Mutating a minibinder against a thioredoxin-like protein

The target is a thioredoxin-like fold domain-containing protein from Bacillota.

Target sequence: MSEFASAFNLISAVAAEEAINTQEKVILFVGRPTCPYCQRFEPKLTTVVKANNLTVDYLHSEDFSQFENIQAFRDKYGIKTVPGLLVAENGQVRVVCDSSLSEEEILDFIG

Starting binder sequence: LIIRITINDGGSVVTYEARDKESARALFRVLYRIAEENGRMTARVEEALIILLAFMDNRDQFTEDVEIEVTLP

Computed backbone of the complex, before any changes:
Amino acid sequence: MSEFASAFNLISAVAAEEAINTQEKVILFVGRPTCPYCQRFEPKLTTVVKANNLTVDYLHSEDFSQFENIQAFRDKYGIKTVPGLLVAENGQVRVVCDSSLSEEEILDFIG
Amino acid sequence: LIIRITINDGGSVVTYEARDKESARALFRVLYRIAEENGRMTARVEEALIILLAFMDNRDQFTEDVEIEVTLP
Repeated sequence: MSEFASAFNLISAVAAEEAINTQEKVILFVGRPTCPYCQRFEPKLTTVVKANNLTVDYLHSEDFSQFENIQAFRDKYGIKTVPGLLVAENGQVRVVCDSSLSEEEILDFIG
Repeated sequence: LIIRITINDGGSVVTYEARDKESARALFRVLYRIAEENGRMTARVEEALIILLAFMDNRDQFTEDVEIEVTLP
């Protein structure tokens, strides 16, 4: 429980699936603090979230006890690497796994 | 590339290999189960689990085989 992803709402894979199915828009970050690519991506996402007063959920991929649920979720939505950014909106889900995105590109992806 | 983990659980010493995402996932299950069932989730076990996650997530950051030895108390 570090400062990593502290601006986001920690969520389980089960709760994330429910949110995707029930909410009009879901923005989900999938990552772990032990990943250098996530360490580069997270601050950029945090800046975008704060500047635009967004709500973003965080699926902590290093939660060992939830490994199977997290892997099943990632398999379902095609989240092959971390960091992953998923946006679910209007019955559509889009995912990007690219730590090199700029803040502008992240905001554009969120829509 | 291979992740090779040798697990000494006090009764046996077994070496497992992970060569791809699927085998890394299977090895993760085995190690987690052995350690969790016996209350032996040590820092060394956690380190091994993190390496397997990194292999599954970002395999291209691995350029050499990895050898890990885990002794369960």

All structures here, and the effects of every mutation, are computed predictions rather than measurements.

Step 1. Predicted effect on affinity, E46S/A54L: strongly detrimental. In the starting binder, Glu46 rests against target Phe64 and Ala54 just grazes target Arg32, both from helix 2. The variant cannot be placed reliably on the target. Serine offers Phe64 less surface, and leucine may crowd a spot suited to alanine, but either could be responsible. The starting binder remains the working design.

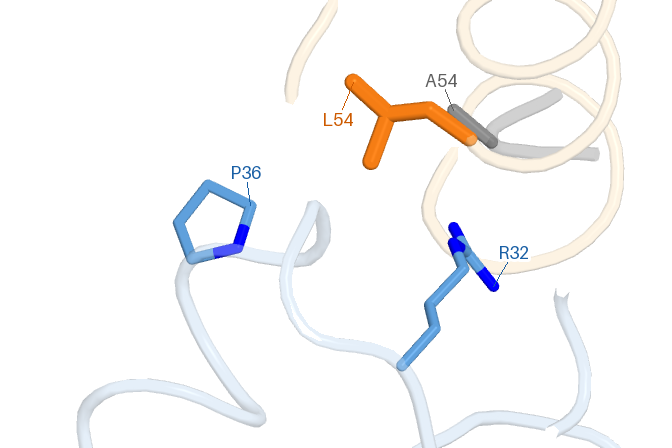
A54L near target Arg32 and Pro36, with the old side chain gray, the new one orange and target residues blue. These views use one predicted model apiece and draw its polar contacts as dashes; the discussion ignores those that don't recur across predictions.

Step 2. The I50A/M56P variant, set against the working design, is predicted to be a much weaker binder. Binder Ile50 lies against target Thr34, Glu62 and Phe64, and Met56 against target Phe67. No dependable complex emerges for the variant. Alanine removes most of a contacting side chain, while proline lacks the backbone NH that a helix needs and may distort helix 2. Neither is kept.

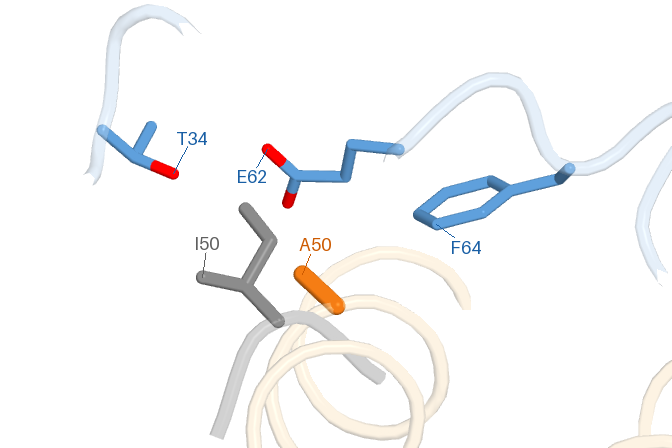
I50A with target Thr34, Glu62 and Phe64.

Step 3. Engineered into the working design, L53Y/A54S/Q61K greatly loosens predicted binding. Binder Leu53 sits centrally, touching target Glu62, Phe64 and Phe67, whereas Ala54 and the loop residue Gln61 only brush target Arg32 and Tyr37, respectively. The variant's placement is uncertain. Tyrosine may be too bulky for the space leucine fills, though the other two mutations could contribute. All three are dropped.

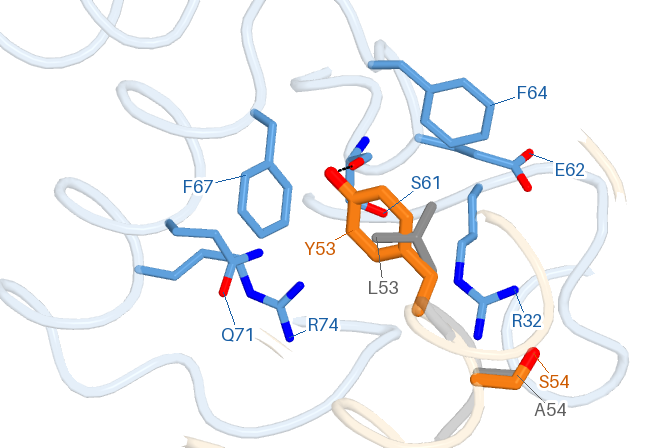
L53Y and A54S among target residues including Arg32, Glu62, Phe64 and Phe67.

Step 4. After A26E/A35V/E46T/M56I, the binder is expected to hold the target more tightly. Binder Thr46 keeps the contact with target Phe64, Ile56 keeps the one with target Phe67, and Arg25 gains a hydrogen bond to target Gln71. Positions 26 and 35, in helix 1, make no consistent target contact before or after. Compact, branched side chains may sit well against the two rings, but no single mutation can be credited. All four enter the working design.

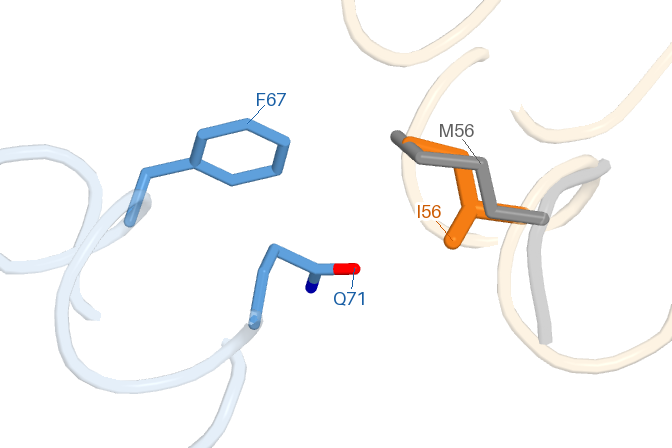
M56I beside target Phe67 and Gln71.

Step 5. Carrying K21Y/F28S/L49R/N58P, the binder is predicted to attach far less firmly. In the working design, Phe28 covers target Phe64 and Phe67, Leu49 adjoins Phe64, and Lys21 lightly touches target Asp75 and Lys80. Binder Asn58 lies on target Tyr37 and hydrogen-bonds to the backbone of target Val82. The variant finds no convincing binding position. Plausibly, serine and arginine spoil the nonpolar cover of the phenylalanines, while proline cannot donate a hydrogen bond. The set is discarded.

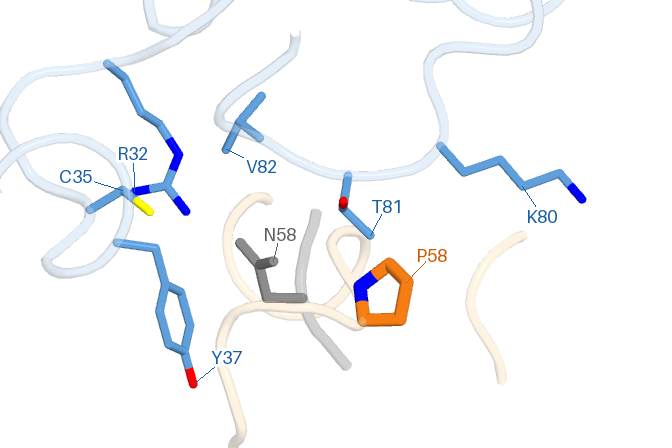
N58P, laid onto the earlier design's pose, near target Tyr37, Thr81 and Val82.

Step 6. Predicted effect on affinity, I50R/L53V: beneficial. Binder Arg50 gives up isoleucine's contact with target Thr34 but still touches Glu62 and Phe64, and adds a salt bridge to Glu62. Val53 retains those two target residues and no longer reaches Phe67. Binder Asp57 now also presses against target Arg32 and hydrogen-bonds to target Ser61, while binder Tyr32 loses target Ser65. The charge pair may help, and the smaller valine may let helix 2 settle differently. Both are carried forward.

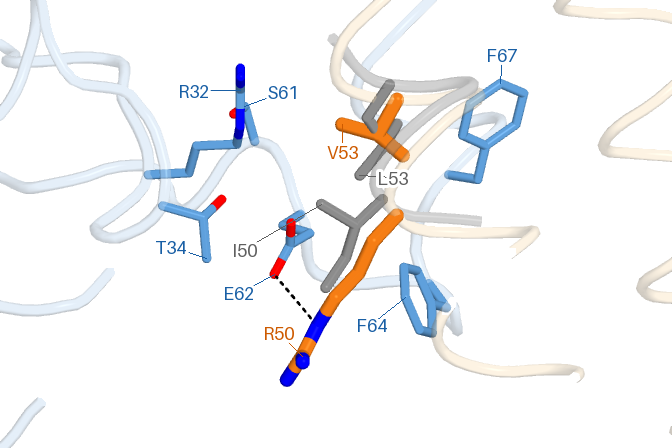
I50R and L53V with target residues including Thr34, Glu62, Phe64 and Phe67.

Step 7. The T46E/V53L/I56M variant is computed to bind much more weakly than the working design. These are three returns to starting residues. Binder Glu46 now hardly reaches target Phe64, Leu53 regains target Phe67, and Met56 touches Phe67 as isoleucine did. Binder Asp57 loses its packing against target Arg32 and its hydrogen bond to Ser61. Those contacts come with Val53 and go with Leu53, suggesting that bulk here affects how Asp57 seats, although position 53 never changes alone. The working design stands.

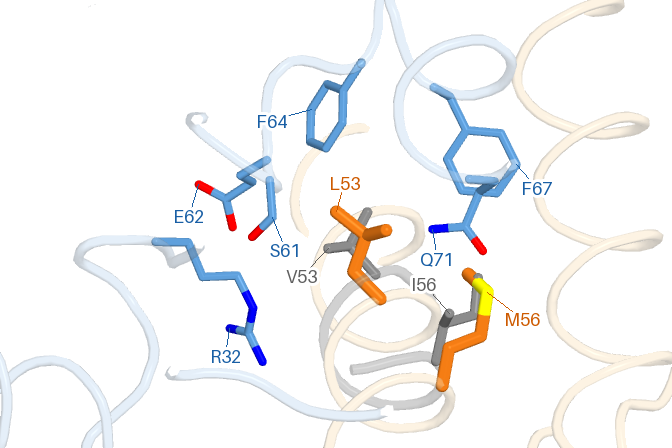
V53L and I56M near target Ser61, Glu62, Phe64 and Phe67.

Step 8. Introduced into the working design, N58D/Q61M loosens predicted binding. Binder Asp58 stays against target Tyr37 but lacks the hydrogen bond to the Val82 backbone. Met61 lies on target Pro36 and Tyr37, where glutamine only skimmed Arg32 and Pro36. Asparagine's amide can donate a hydrogen bond and aspartate's carboxylate cannot, so that loss may outweigh the added packing. Neither mutation is retained.

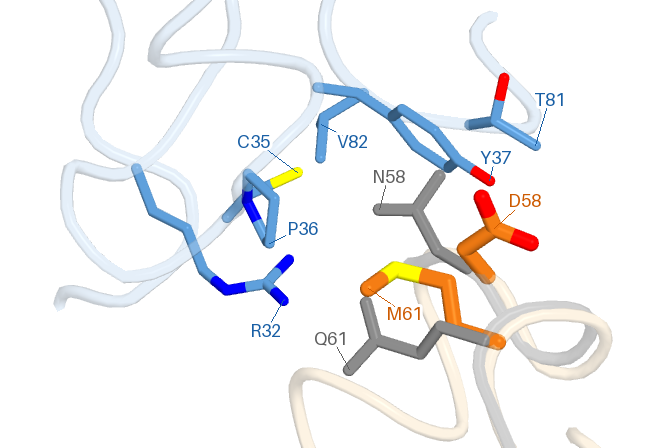
N58D and Q61M with target Arg32, Pro36, Tyr37 and Val82.

Step 9. After R25H/Y32F/D57E, the binder's predicted hold on the target is far looser. Binder His25 still touches target Phe67 and Gln71, but exchanges arginine's Asp75 salt bridge and Gln71 hydrogen bond for packing and a hydrogen bond with target Glu68. Phe32 stays on target Phe64. Glu57 preserves the salt bridges to target Arg32 and Arg74 and the Ser61 bond, with its packing shifted from Arg32 to Arg74. Elsewhere, binder Lys21 pairs with Asp75, Val53 reaches Phe67 and Asn58 bonds to Arg32. Losing Arg25 or lengthening Asp57 may be costly, but the contacts do not readily explain so large a drop. The variant is set aside.

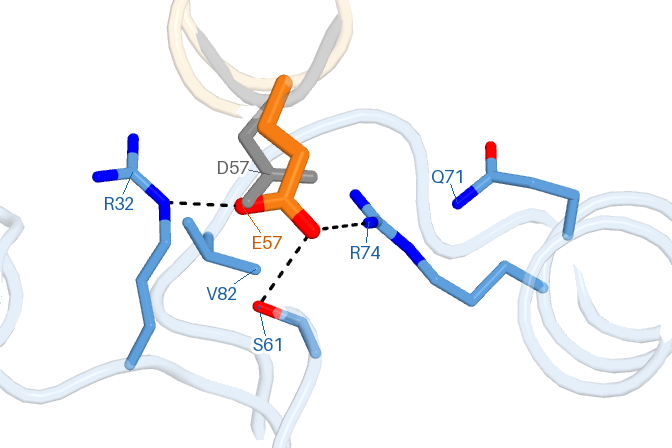
D57E with target Arg32, Ser61, Arg74 and Val82.

Step 10. Carrying N38R/Q61E, the binder is expected to attach more firmly. Position 38 has no lasting target contact with either side chain. Binder Glu61 turns glutamine's glancing contacts into a salt bridge with target Arg32 and packing against Pro36 and Tyr37, and binder Asn58 adds contact with target Val82. Methionine reaches the same proline and tyrosine in step 8, so the negative charge is a plausible advantage, though the partner mutations differ. Both join the working design.

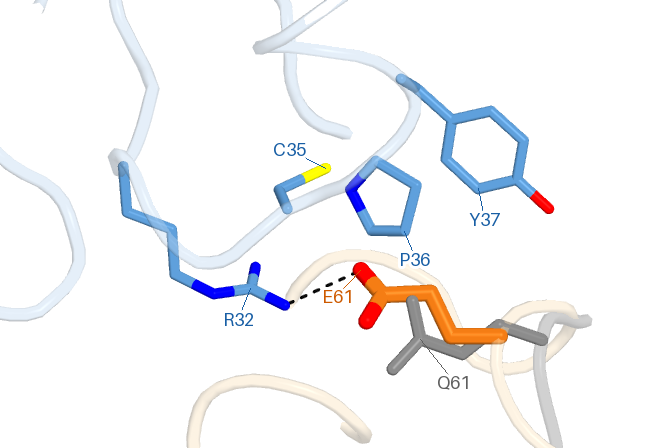
Q61E beside target Arg32, Cys35, Pro36 and Tyr37.

Step 11. Predicted effect on affinity, K21L/R29D/D60T: detrimental. Binder Lys21, by now hydrogen-bonded to the backbone of target Lys80, becomes a leucine with no stable contact. Asp29 replaces a salt bridge to target Glu68 with a close approach of two negative charges. Thr60 gains a hydrogen bond to target Tyr37, which aspartate scarcely touched. At target Val82, binder Asp57 gains a backbone-to-backbone bond while Asn58 loses its bond and packing. Repulsion at Glu68 is a likely contributor. None of the three is kept.

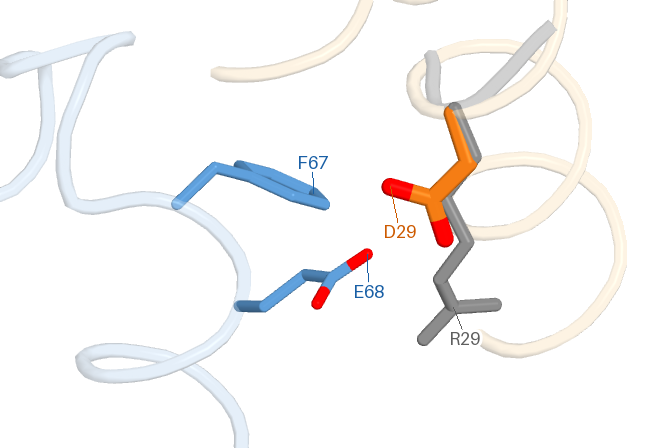
R29D near target Phe67 and Glu68.

Step 12. The D57F/D60N variant, compared with the working design, is modelled as a far weaker binder. Binder Asp57 bridges target Arg32 and Arg74, bonds to Ser61 and touches Val82, whereas Asp60 is only marginally in contact with target Tyr37. No trustworthy bound arrangement results. Phenylalanine is probably the main cause, since it puts a large, uncharged ring where a carboxylate pairs with two arginines. Both aspartates stay.

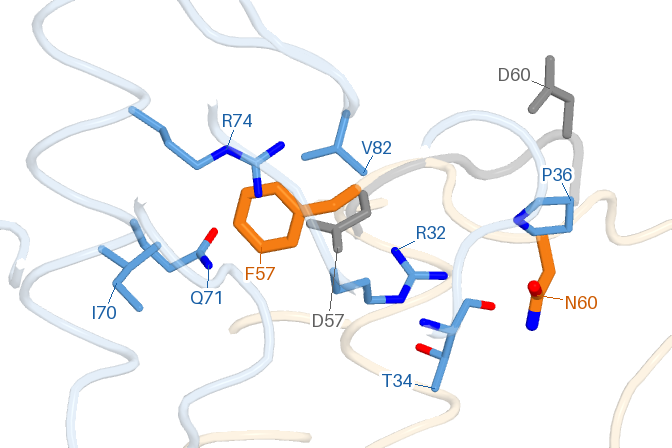
D57F and D60N, laid onto the earlier design's pose, with target residues including Arg32, Arg74 and Val82.

Step 13. Built into the working design, Y32I/R50F weakens predicted binding. Binder Ile32 loses tyrosine's contact with target Phe64. Phe50 still lies against target Glu62 and Phe64 but cannot form the salt bridge. Position 32 seems to need a ring's reach, since tyrosine and phenylalanine both touch Phe64, and position 50 seems to gain from charge as well as bulk. The pair is rejected.

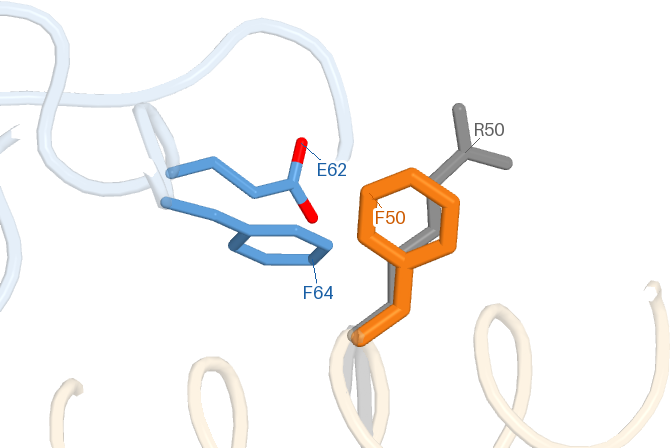
R50F against target Glu62 and Phe64.

Step 14. After T42S/F62L/L72F, the binder is predicted to hold on more tightly. Binder positions 42 and 62 lie in loops and 72 in strand 3, and none contacts the target consistently, before or after. Even so, binder Met41 now meets target Phe64, and Glu61 extends its packing to target Cys35. Each neighbors a mutated position, so the loops may have adjusted, but the mechanism is unclear. All three are adopted.

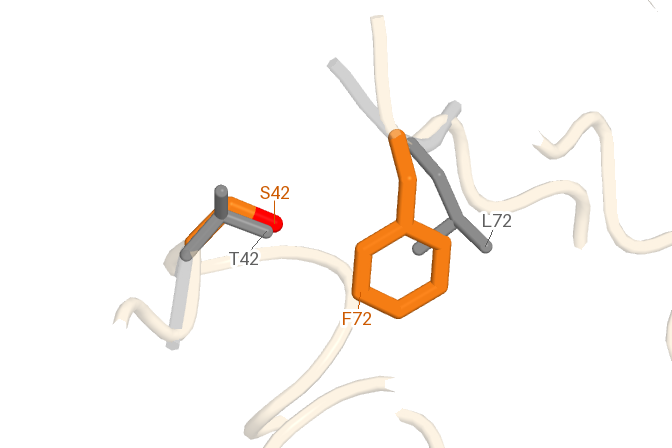
T42S and L72F, with no target residue close enough to be drawn.

Step 15. Carrying N58L/D60L, the binder is computed to attach much less firmly. Binder Leu58 touches target Thr81 in place of Tyr37 and Val82, and Leu60 makes no regular contact. Binder Arg59 moves onto target Cys35 and Tyr37 and takes over hydrogen bonding to the Val82 backbone. Meanwhile Lys21 loses its bond to target Lys80, and Asp57 loses its Arg32 packing and Ser61 bond. The loop appears to rearrange at a cost to other anchors, so the working design is unchanged.

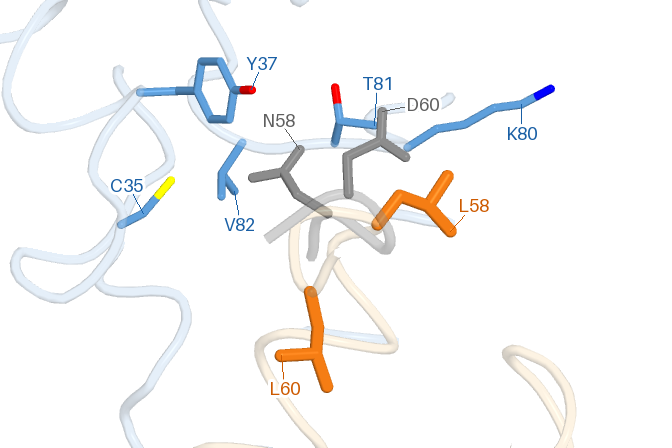
N58L and D60L near target Cys35, Tyr37, Thr81 and Val82.

Step 16. Predicted effect on affinity, L49H/A54G: strongly detrimental. Binder Leu49 adjoins target Phe64 and Ala54 lies at the fringe of target Arg32, and the variant yields no credible docked structure. Histidine is a more polar neighbor for the ring, and glycine tends to destabilize helices, so either may be the cause. Neither is carried forward.

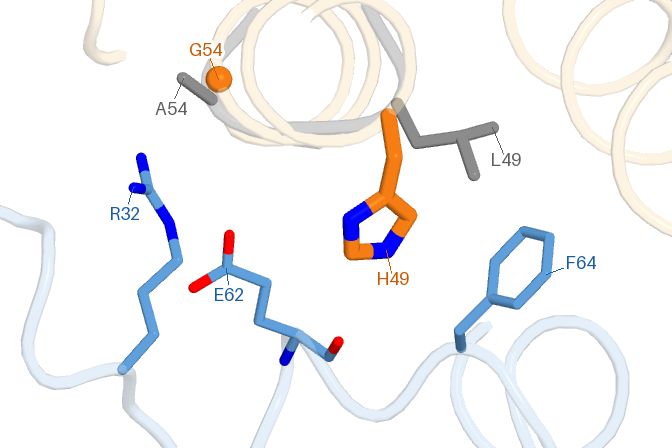
L49H and A54G with target Arg32, Glu62 and Phe64.

The best design overall comes from step 14 and combines the mutations of steps 4, 6, 10 and 14. Its interface is modelled with confidence, and its predicted binding is far better than the starting binder's.

Final binder sequence: LIIRITINDGGSVVTYEARDKESARELFRVLYRIVEERGRMSARVTEALRILVAFIDNRDELTEDVEIEVTFP

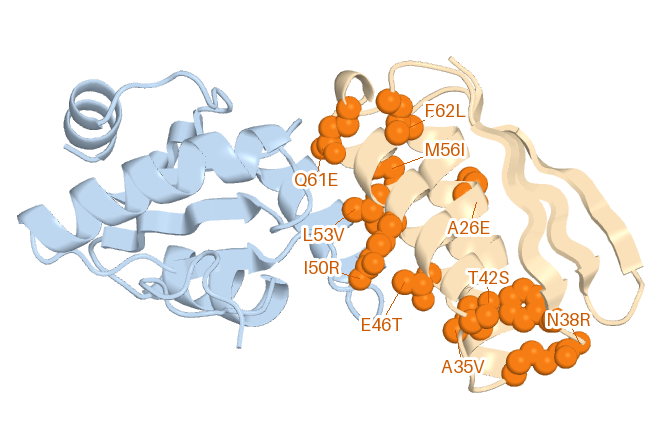
The whole final complex, with the target pale blue, the binder pale orange and side chains that differ from the start as orange spheres.

The predictions favor nonpolar cover for target Phe64 and Phe67, surrounded by matched charges. Binder Phe28 spans both rings, Tyr32, Met41, Leu49 and Val53 meet Phe64, and Ile56 meets Phe67. Compact, branched residues at 46, 53 and 56 are preferred as a set.

The target's acidic residues call for arginines: binder Arg25 for Asp75, Arg29 for Glu68 and Arg50 for Glu62. Its arginines call for carboxylates: binder Asp57 for Arg32 and Arg74, and Glu61 for Arg32. Binder Asn58 and Lys21 supply hydrogen bonds to the target backbone at Val82 and Lys80. Binder Glu22 remains near the like-charged target Asp75, and no step tests it.

Since mutations always come in groups, the cautions for individual positions are inferences. The predictions disfavor proline or glycine in helix 2, polar replacements for binder Phe28 or Leu49, large rings at 53 or 57, an acid facing target Glu68, and the tested replacements for binder Ala54 and Asn58.